# Recognizing an archaeal UPF0235 protein with a helical minibinder

A surface that mixes charged side chains, aromatic rings and exposed backbone poses a chemical problem: a partner must cover the nonpolar patches while replacing the hydrogen bonds that polar groups make with water. The UPF0235 protein B6U72_03400, from unclassified Candidatus Altiarchaeales, presented such a surface to an 89-residue minibinder.

Target sequence: MKETREGILVDVKVIPNATKEGLFYDPAKNLLKIKVSKPPIKGKANKRVIELVTKALGECEIISGGKRREKTLLLKNTTPEEFREKIDFII

Starting binder: NNNGADEDAAREAYARARAAGLSESAALDIYLVALNSHIFRTHLRIRRAKSEEEREYYRDLLRRLKALYEEVLQQDNRVQERIEAEAAQ

Predicted starting complex, target first:
Amino acid sequence: MKETREGILVDVKVIPNATKEGLFYDPAKNLLKIKVSKPPIKGKANKRVIELVTKALGECEIISGGKRREKTLLLKNTTPEEFREKIDFII
Amino acid sequence: NNNGADEDAAREAYARARAAGLSESAALDIYLVALNSHIFRTHLRIRRAKSEEEREYYRDLLRRLKALYEEVLQQDNRVQERIEAEAAQ
């Protein structure tokens, strides 16, 4: 992840058609896997991604990646230390 | 005493999913969710521990659960890569 003035940038990969939805962090790759139960349709999965991340980690915004599975999220008002603490406890 | 009981419970959730006919991908979803749940509860037990002996016991459990989580996550990565490769054909 990368720190900015507004929060941190986190690389994510969206996994569609999952049996259980959730967030799964891979520290070796510095990658947040986001499993959603529905197929990706014209990027509309983005709303579900935002919902899951907001619930678990806080307010966020998709900065790049658009409709692709590989995206970058901004976690707003979040320091790297706060992110590590949340990931350590939840996900 | 948790001598592997939490690890065994998560493995059993995976095994039950496979026995019920779910795909490896679906069973791994269930396994990872179970491991996250055990990890979360173990953090709470560390916070609530009333002695250093009890706290160290749960810290050791946490280390084992996280190690298992990482192993299962790598297995899930391999399965997802296989699925993506097949879909690209």

The binder's second helix ran from the target's Thr19 and Lys20 loop, past Phe24, to Phe89. Its third helix met mostly charged target residues, including Asp26, Lys33 and Lys35. All structures and effects came from computation, not from laboratory measurement.

## Trial 1: A26T/L73A

The predicted effect of A26T/L73A was strongly negative. Binder Ala26, on helix 2, had rested against target Thr19, and Leu73, on helix 3, against target Asp26. The variant could not be placed reliably, so crowding by threonine and lost packing from leucine remained conjectures.

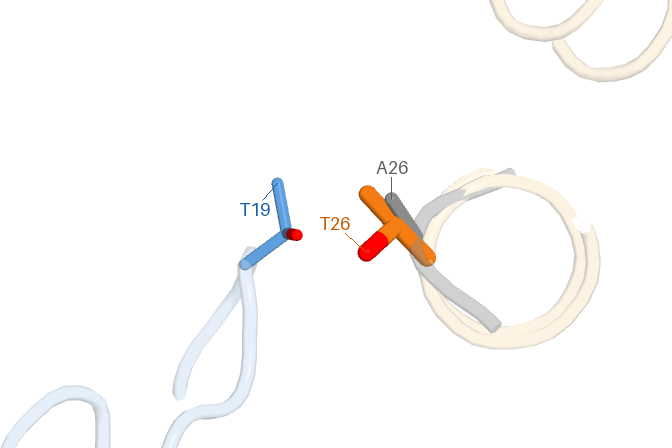
A26T near target Thr19, with the variant overlaid on the earlier pose, the old side chain gray, the new orange and the target blue. Here and below, any dashes link polar atoms that lie close in one sampled model; the discussion ignores those that don't recur across predictions.

## Trial 2: A26L/L73I

With A26L/L73I, the modelled interaction became weaker. Leu26 still touched target Thr19, and Ile73 reached target Lys33 as well as Asp26. However, binder Asp29 lost its hydrogen bond to the Thr19 backbone, and binder Val33 left target Lys20. The bulkier Leu26 may have disturbed the fit against this loop.

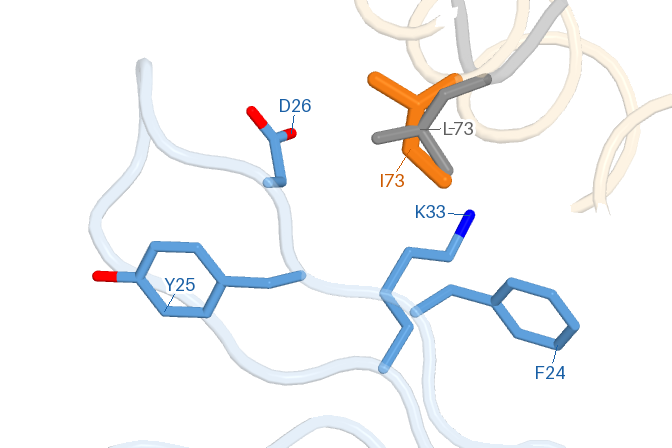
L73I beside target Phe24, Tyr25, Asp26 and Lys33.

## Trial 3: Q74R/E84A

The helix 3 edits Q74R/E84A had a negative predicted effect. Gln74 had only grazed target Asp26, whereas Glu84 had formed salt bridges with target Lys13 and Arg69. Removing that carboxylate was a plausible cause, although no dependable pose emerged.

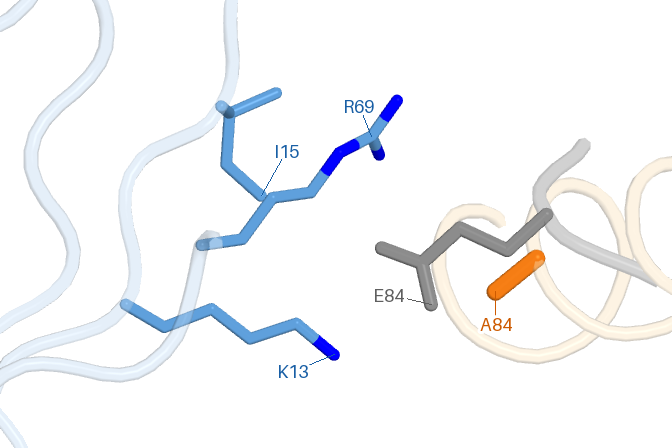
E84A with target Lys13, Ile15 and Arg69.

## Trial 4: F40Y/L73A

F40Y/L73A made the modelled interaction much weaker. It added a hydroxyl to the helix 2 ring that had met target Phe89 and shortened the side chain over target Asp26. The binder's placement became uncertain. Both Ala73 variants had fared very poorly, casting suspicion on that edit without isolating it.

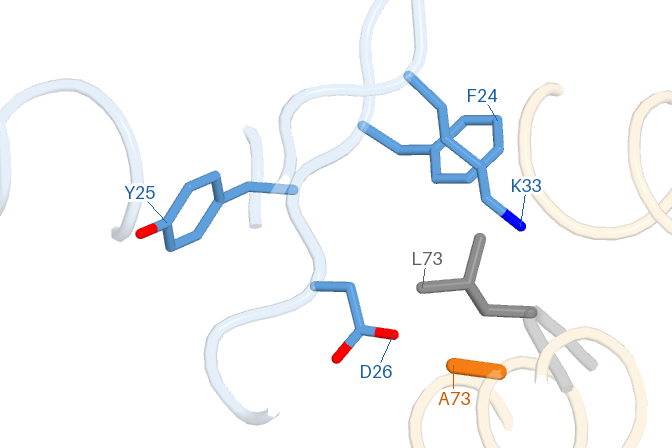
L73A near target Asp26 and Lys33.

## Trial 5: N36F

For N36F alone, the predicted effect was strongly negative. Asn36, on helix 2, had lain against target Phe24. Although aromatic rings often pair well, the variant had no trustworthy pose, suggesting that a rigid, nonpolar ring suited this spot less than a small amide.

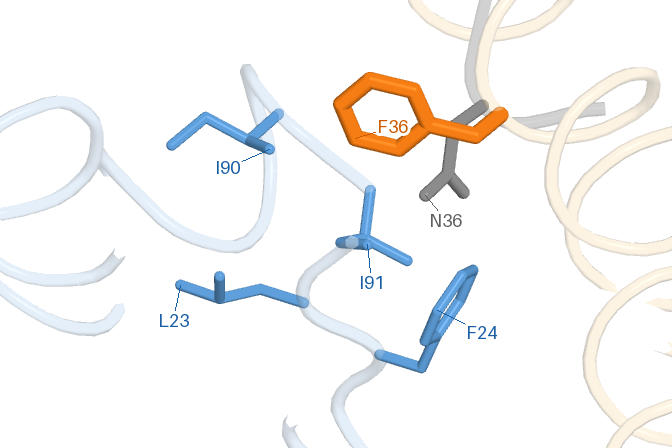
N36F among target Leu23, Phe24, Ile90 and Ile91.

## Trial 6: D29Y/E70F

The modelled interaction weakened greatly with D29Y/E70F. Asp29, on helix 2, had bonded to the target's Thr19 backbone and paired with its Lys35, while Glu70, on helix 3, had scarcely reached target Pro27. Losing the aspartate seemed the likelier cause, but the new geometry was too uncertain to tell.

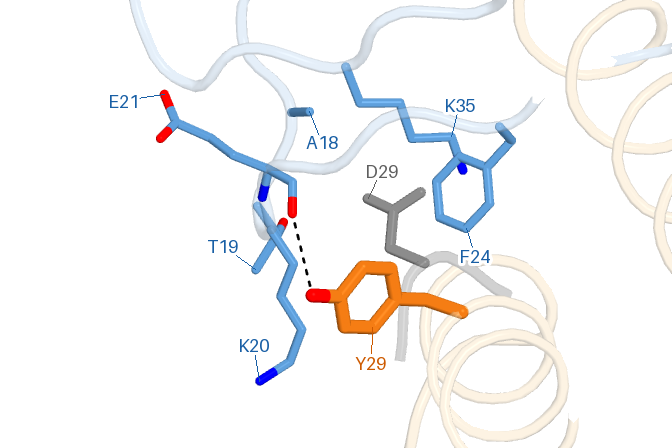
D29Y near target Thr19, Lys20 and Lys35.

## Trial 7: N36W/Y69M

N36W/Y69M gave a negative predicted effect. Trp36 exchanged contact with target Phe24 for packing and a backbone hydrogen bond at target Ile90. Met69, on helix 3, kept touching Phe24 but, lacking tyrosine's hydroxyl, lost the bond to the target's Tyr25 backbone. Binder Leu73 also shifted from target Asp26 to Phe24. Either edit could have been responsible.

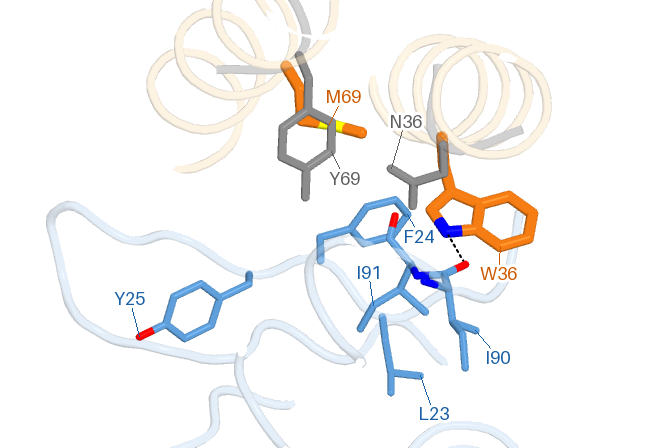
N36W/Y69M with target Phe24, Tyr25 and Ile90.

## Trial 8: N36Q/K66R

With N36Q/K66R, the modelled interaction grew stronger. Gln36, one methylene longer than asparagine, stayed against target Phe24, touched Ile90 and hydrogen-bonded to the target backbone at Leu23 and Ile90. On helix 3, Arg66 replaced lysine's salt bridge to target Asp88 with a bond to that residue's backbone. Both edits were carried forward, replacing the starting binder as the best design so far.

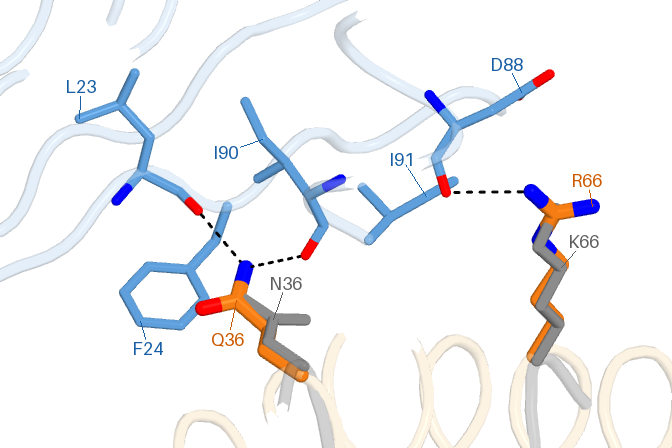
N36Q/K66R with target Leu23, Phe24, Asp88 and Ile90.

## Trial 9: Q74M

Q74M left the modelled interaction essentially unchanged and was not kept. In the best design so far, Gln74 hydrogen-bonded to target Asp26, whereas methionine found no lasting contact. That bond apparently contributed little, perhaps because water could replace it.

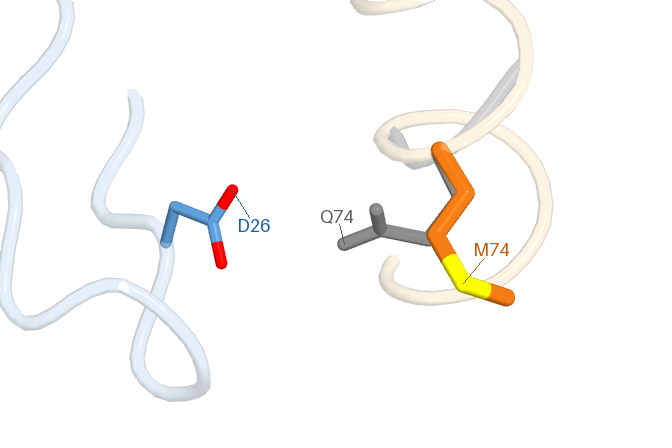
Q74M beside target Asp26.

## Trial 10: V33I/I39K

On helix 2, V33I/I39K had a negative predicted effect. Ile33 preserved valine's contacts with target Lys20 and Phe24, and Lys39 added a backbone hydrogen bond to the existing packing against target Ile91. Elsewhere, binder Asp29 and Arg66 lost their bonds to the target backbone at Thr19 and Asp88, and binder Gln36 its packing against target Ile90. These losses may have outweighed the gain.

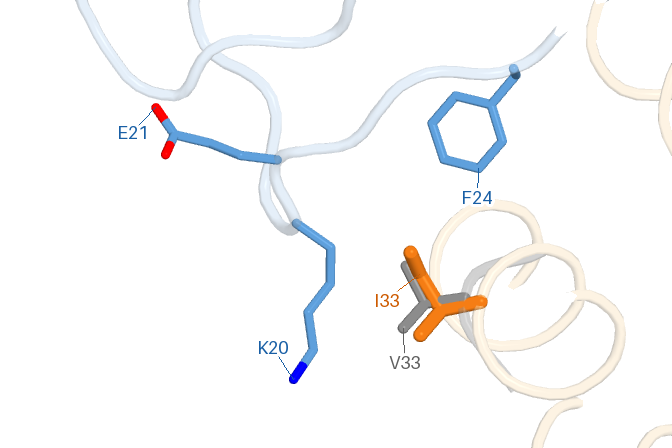
V33I with target Lys20, Glu21 and Phe24.

## Trial 11: D29E

The predicted effect of D29E was neutral, so Asp29 stayed. Glutamate retained the links to target Thr19 and Lys35, while also touching target Ala18 and bonding to the Lys20 backbone. Either acid seemed adequate, and the extra contacts brought no evident benefit.

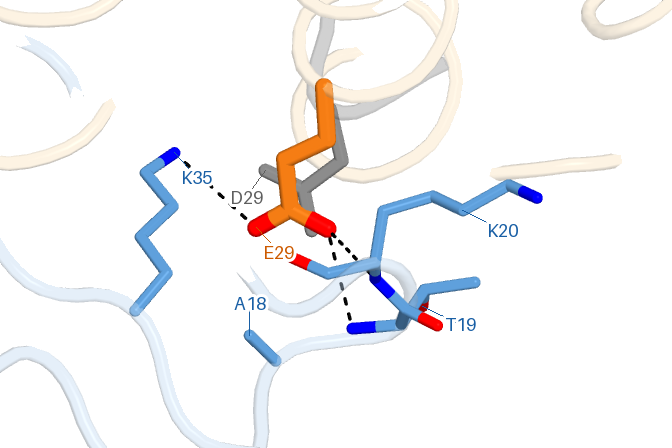
D29E among target Ala18, Thr19, Lys20 and Lys35.

## Trial 12: Q36N

The reversal Q36N weakened the modelled interaction. Asparagine still touched target Phe24 and bonded to the Ile90 backbone, but lost the bond to target Leu23 and the packing against Ile90. Because binder Arg66 remained, this trial isolated glutamine's advantage, probably its longer reach.

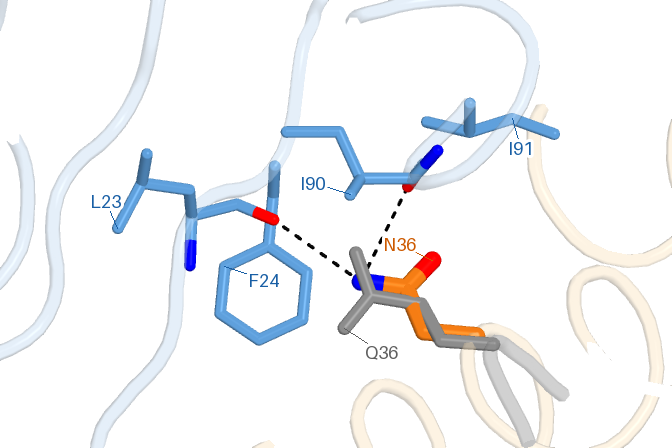
Q36N near target Leu23, Phe24 and Ile90.

## Trial 13: L73I

L73I alone had a positive predicted effect and joined the best design so far. Leucine had contacted target Asp26. Isoleucine, which branches closer to the backbone, also met target Lys33, and binder Glu70 settled against target Pro27. This pointed to A26L as the liability in trial 2, although the binder also differed at positions 36 and 66.

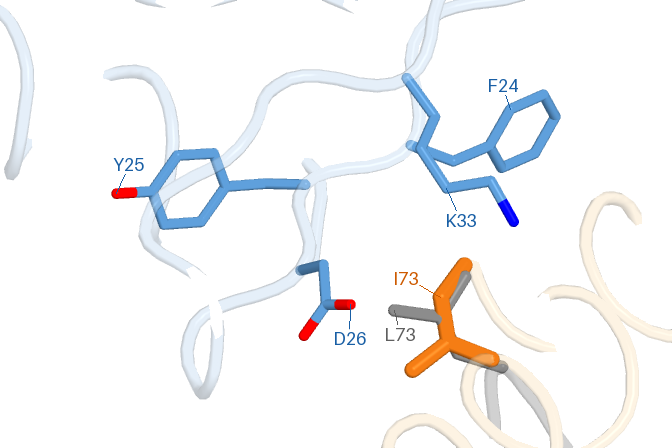
L73I with target Phe24, Tyr25, Asp26 and Lys33.

## Trial 14: A26G/H43N

A26G/H43N strengthened the modelled interaction, and both helix 2 edits were retained. Gly26 only brushed target Thr19, where alanine had packed. Asn43 kept histidine's hydrogen bond to the target's Asp88 backbone and added one to that of Phe89, while binder Leu44 and Arg47 came against Phe89. Smaller side chains may have let the helix seat more closely, but neither edit was tested alone.

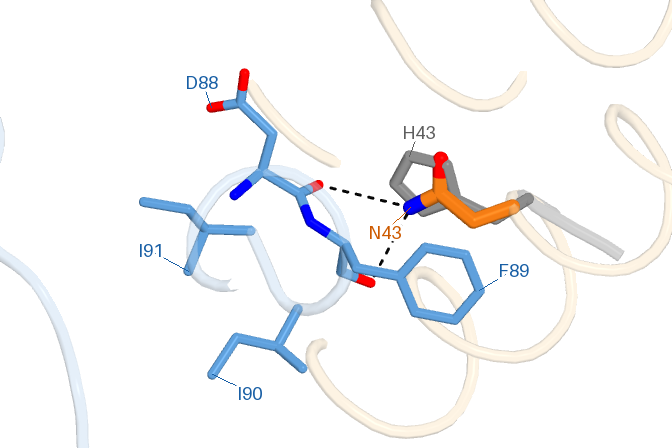
H43N beside target Asp88, Phe89, Ile90 and Ile91.

## Trial 15: F40P/E84S

After F40P/E84S, the modelled interaction was far weaker. Ser84 lost glutamate's salt bridges to target Lys13 and Arg69. Pro40 still touched target Phe89, but binder Asn43 lost its bond to the target's Asp88 backbone. Proline lacks the backbone hydrogen that a helix needs, so distortion may have compounded the lost charge.

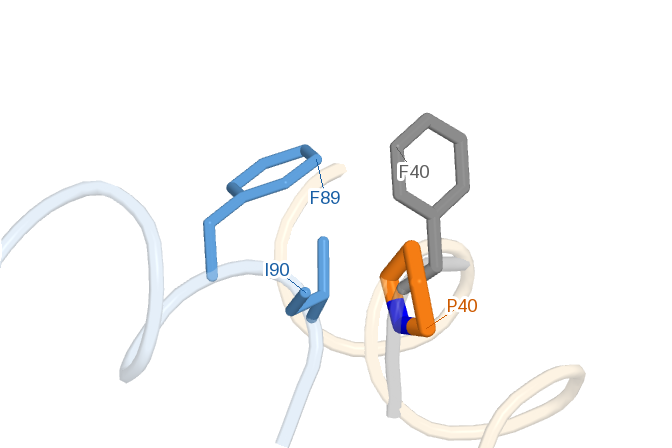
F40P near target Phe89 and Ile90.

## Trial 16: L32F/V33N

The predicted effect of L32F/V33N, on helix 2, was negative. Phe32 kept leucine's contact with target Phe24 and reached Lys35, but polar Asn33 largely gave up valine's packing against target Lys20 and Phe24. Despite small gains elsewhere, binder Glu70 left target Pro27, and binder Glu84 parted from target Arg69. The local contacts did not explain these distant losses.

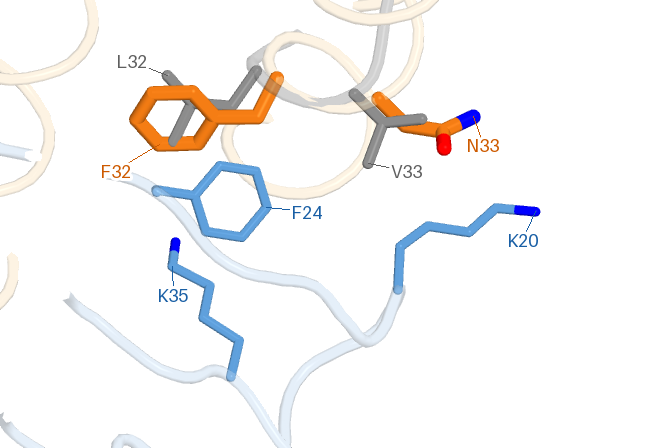
L32F/V33N with target Lys20, Phe24 and Lys35.

## The design with A26G/N36Q/H43N/K66R/L73I

The best design overall combined the edits of trials 8, 13 and 14, and its modelled interaction was far stronger than that of the starting binder, with a confidently predicted interface.

Final binder: NNNGADEDAAREAYARARAAGLSESGALDIYLVALQSHIFRTNLRIRRAKSEEEREYYRDLLRRLRALYEEVIQQDNRVQERIEAEAAQ

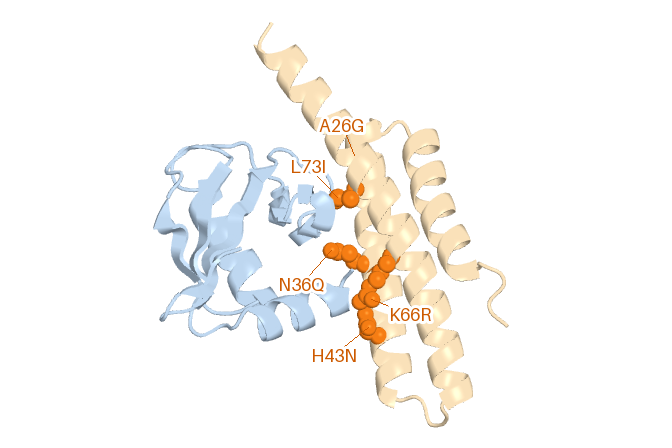
The final complex, with the target pale blue, the binder pale orange and side chains that differ from the start as orange spheres.

## What this target asked of a binder

The predictions favored amides that reached the target's exposed backbone. The clearest case was binder Gln36, bonded to target Leu23. Binder Asn43 and Arg66 engaged the backbone around target Asp88, though they, like Gly26, were supported only as parts of paired edits.

The favored packing came from binder Ile73 against target Asp26 and Lys33, alongside the retained nonpolar Leu32, Val33 and Phe40 at the target's Phe24 and Phe89 rings. Binder acids met the target's positive charges: aspartate or glutamate at position 29 for Lys35, the untested Asp76 for Lys33 and Lys35, and Glu84 for Lys13 and Arg69.

The predictions disfavored phenylalanine or the shorter amide at binder position 36. Paired edits also cautioned, less conclusively, against enlarging position 26, trimming 73 to alanine, making 33 polar, replacing Tyr69, removing the acids at 29 and 84, or placing proline within helix 2.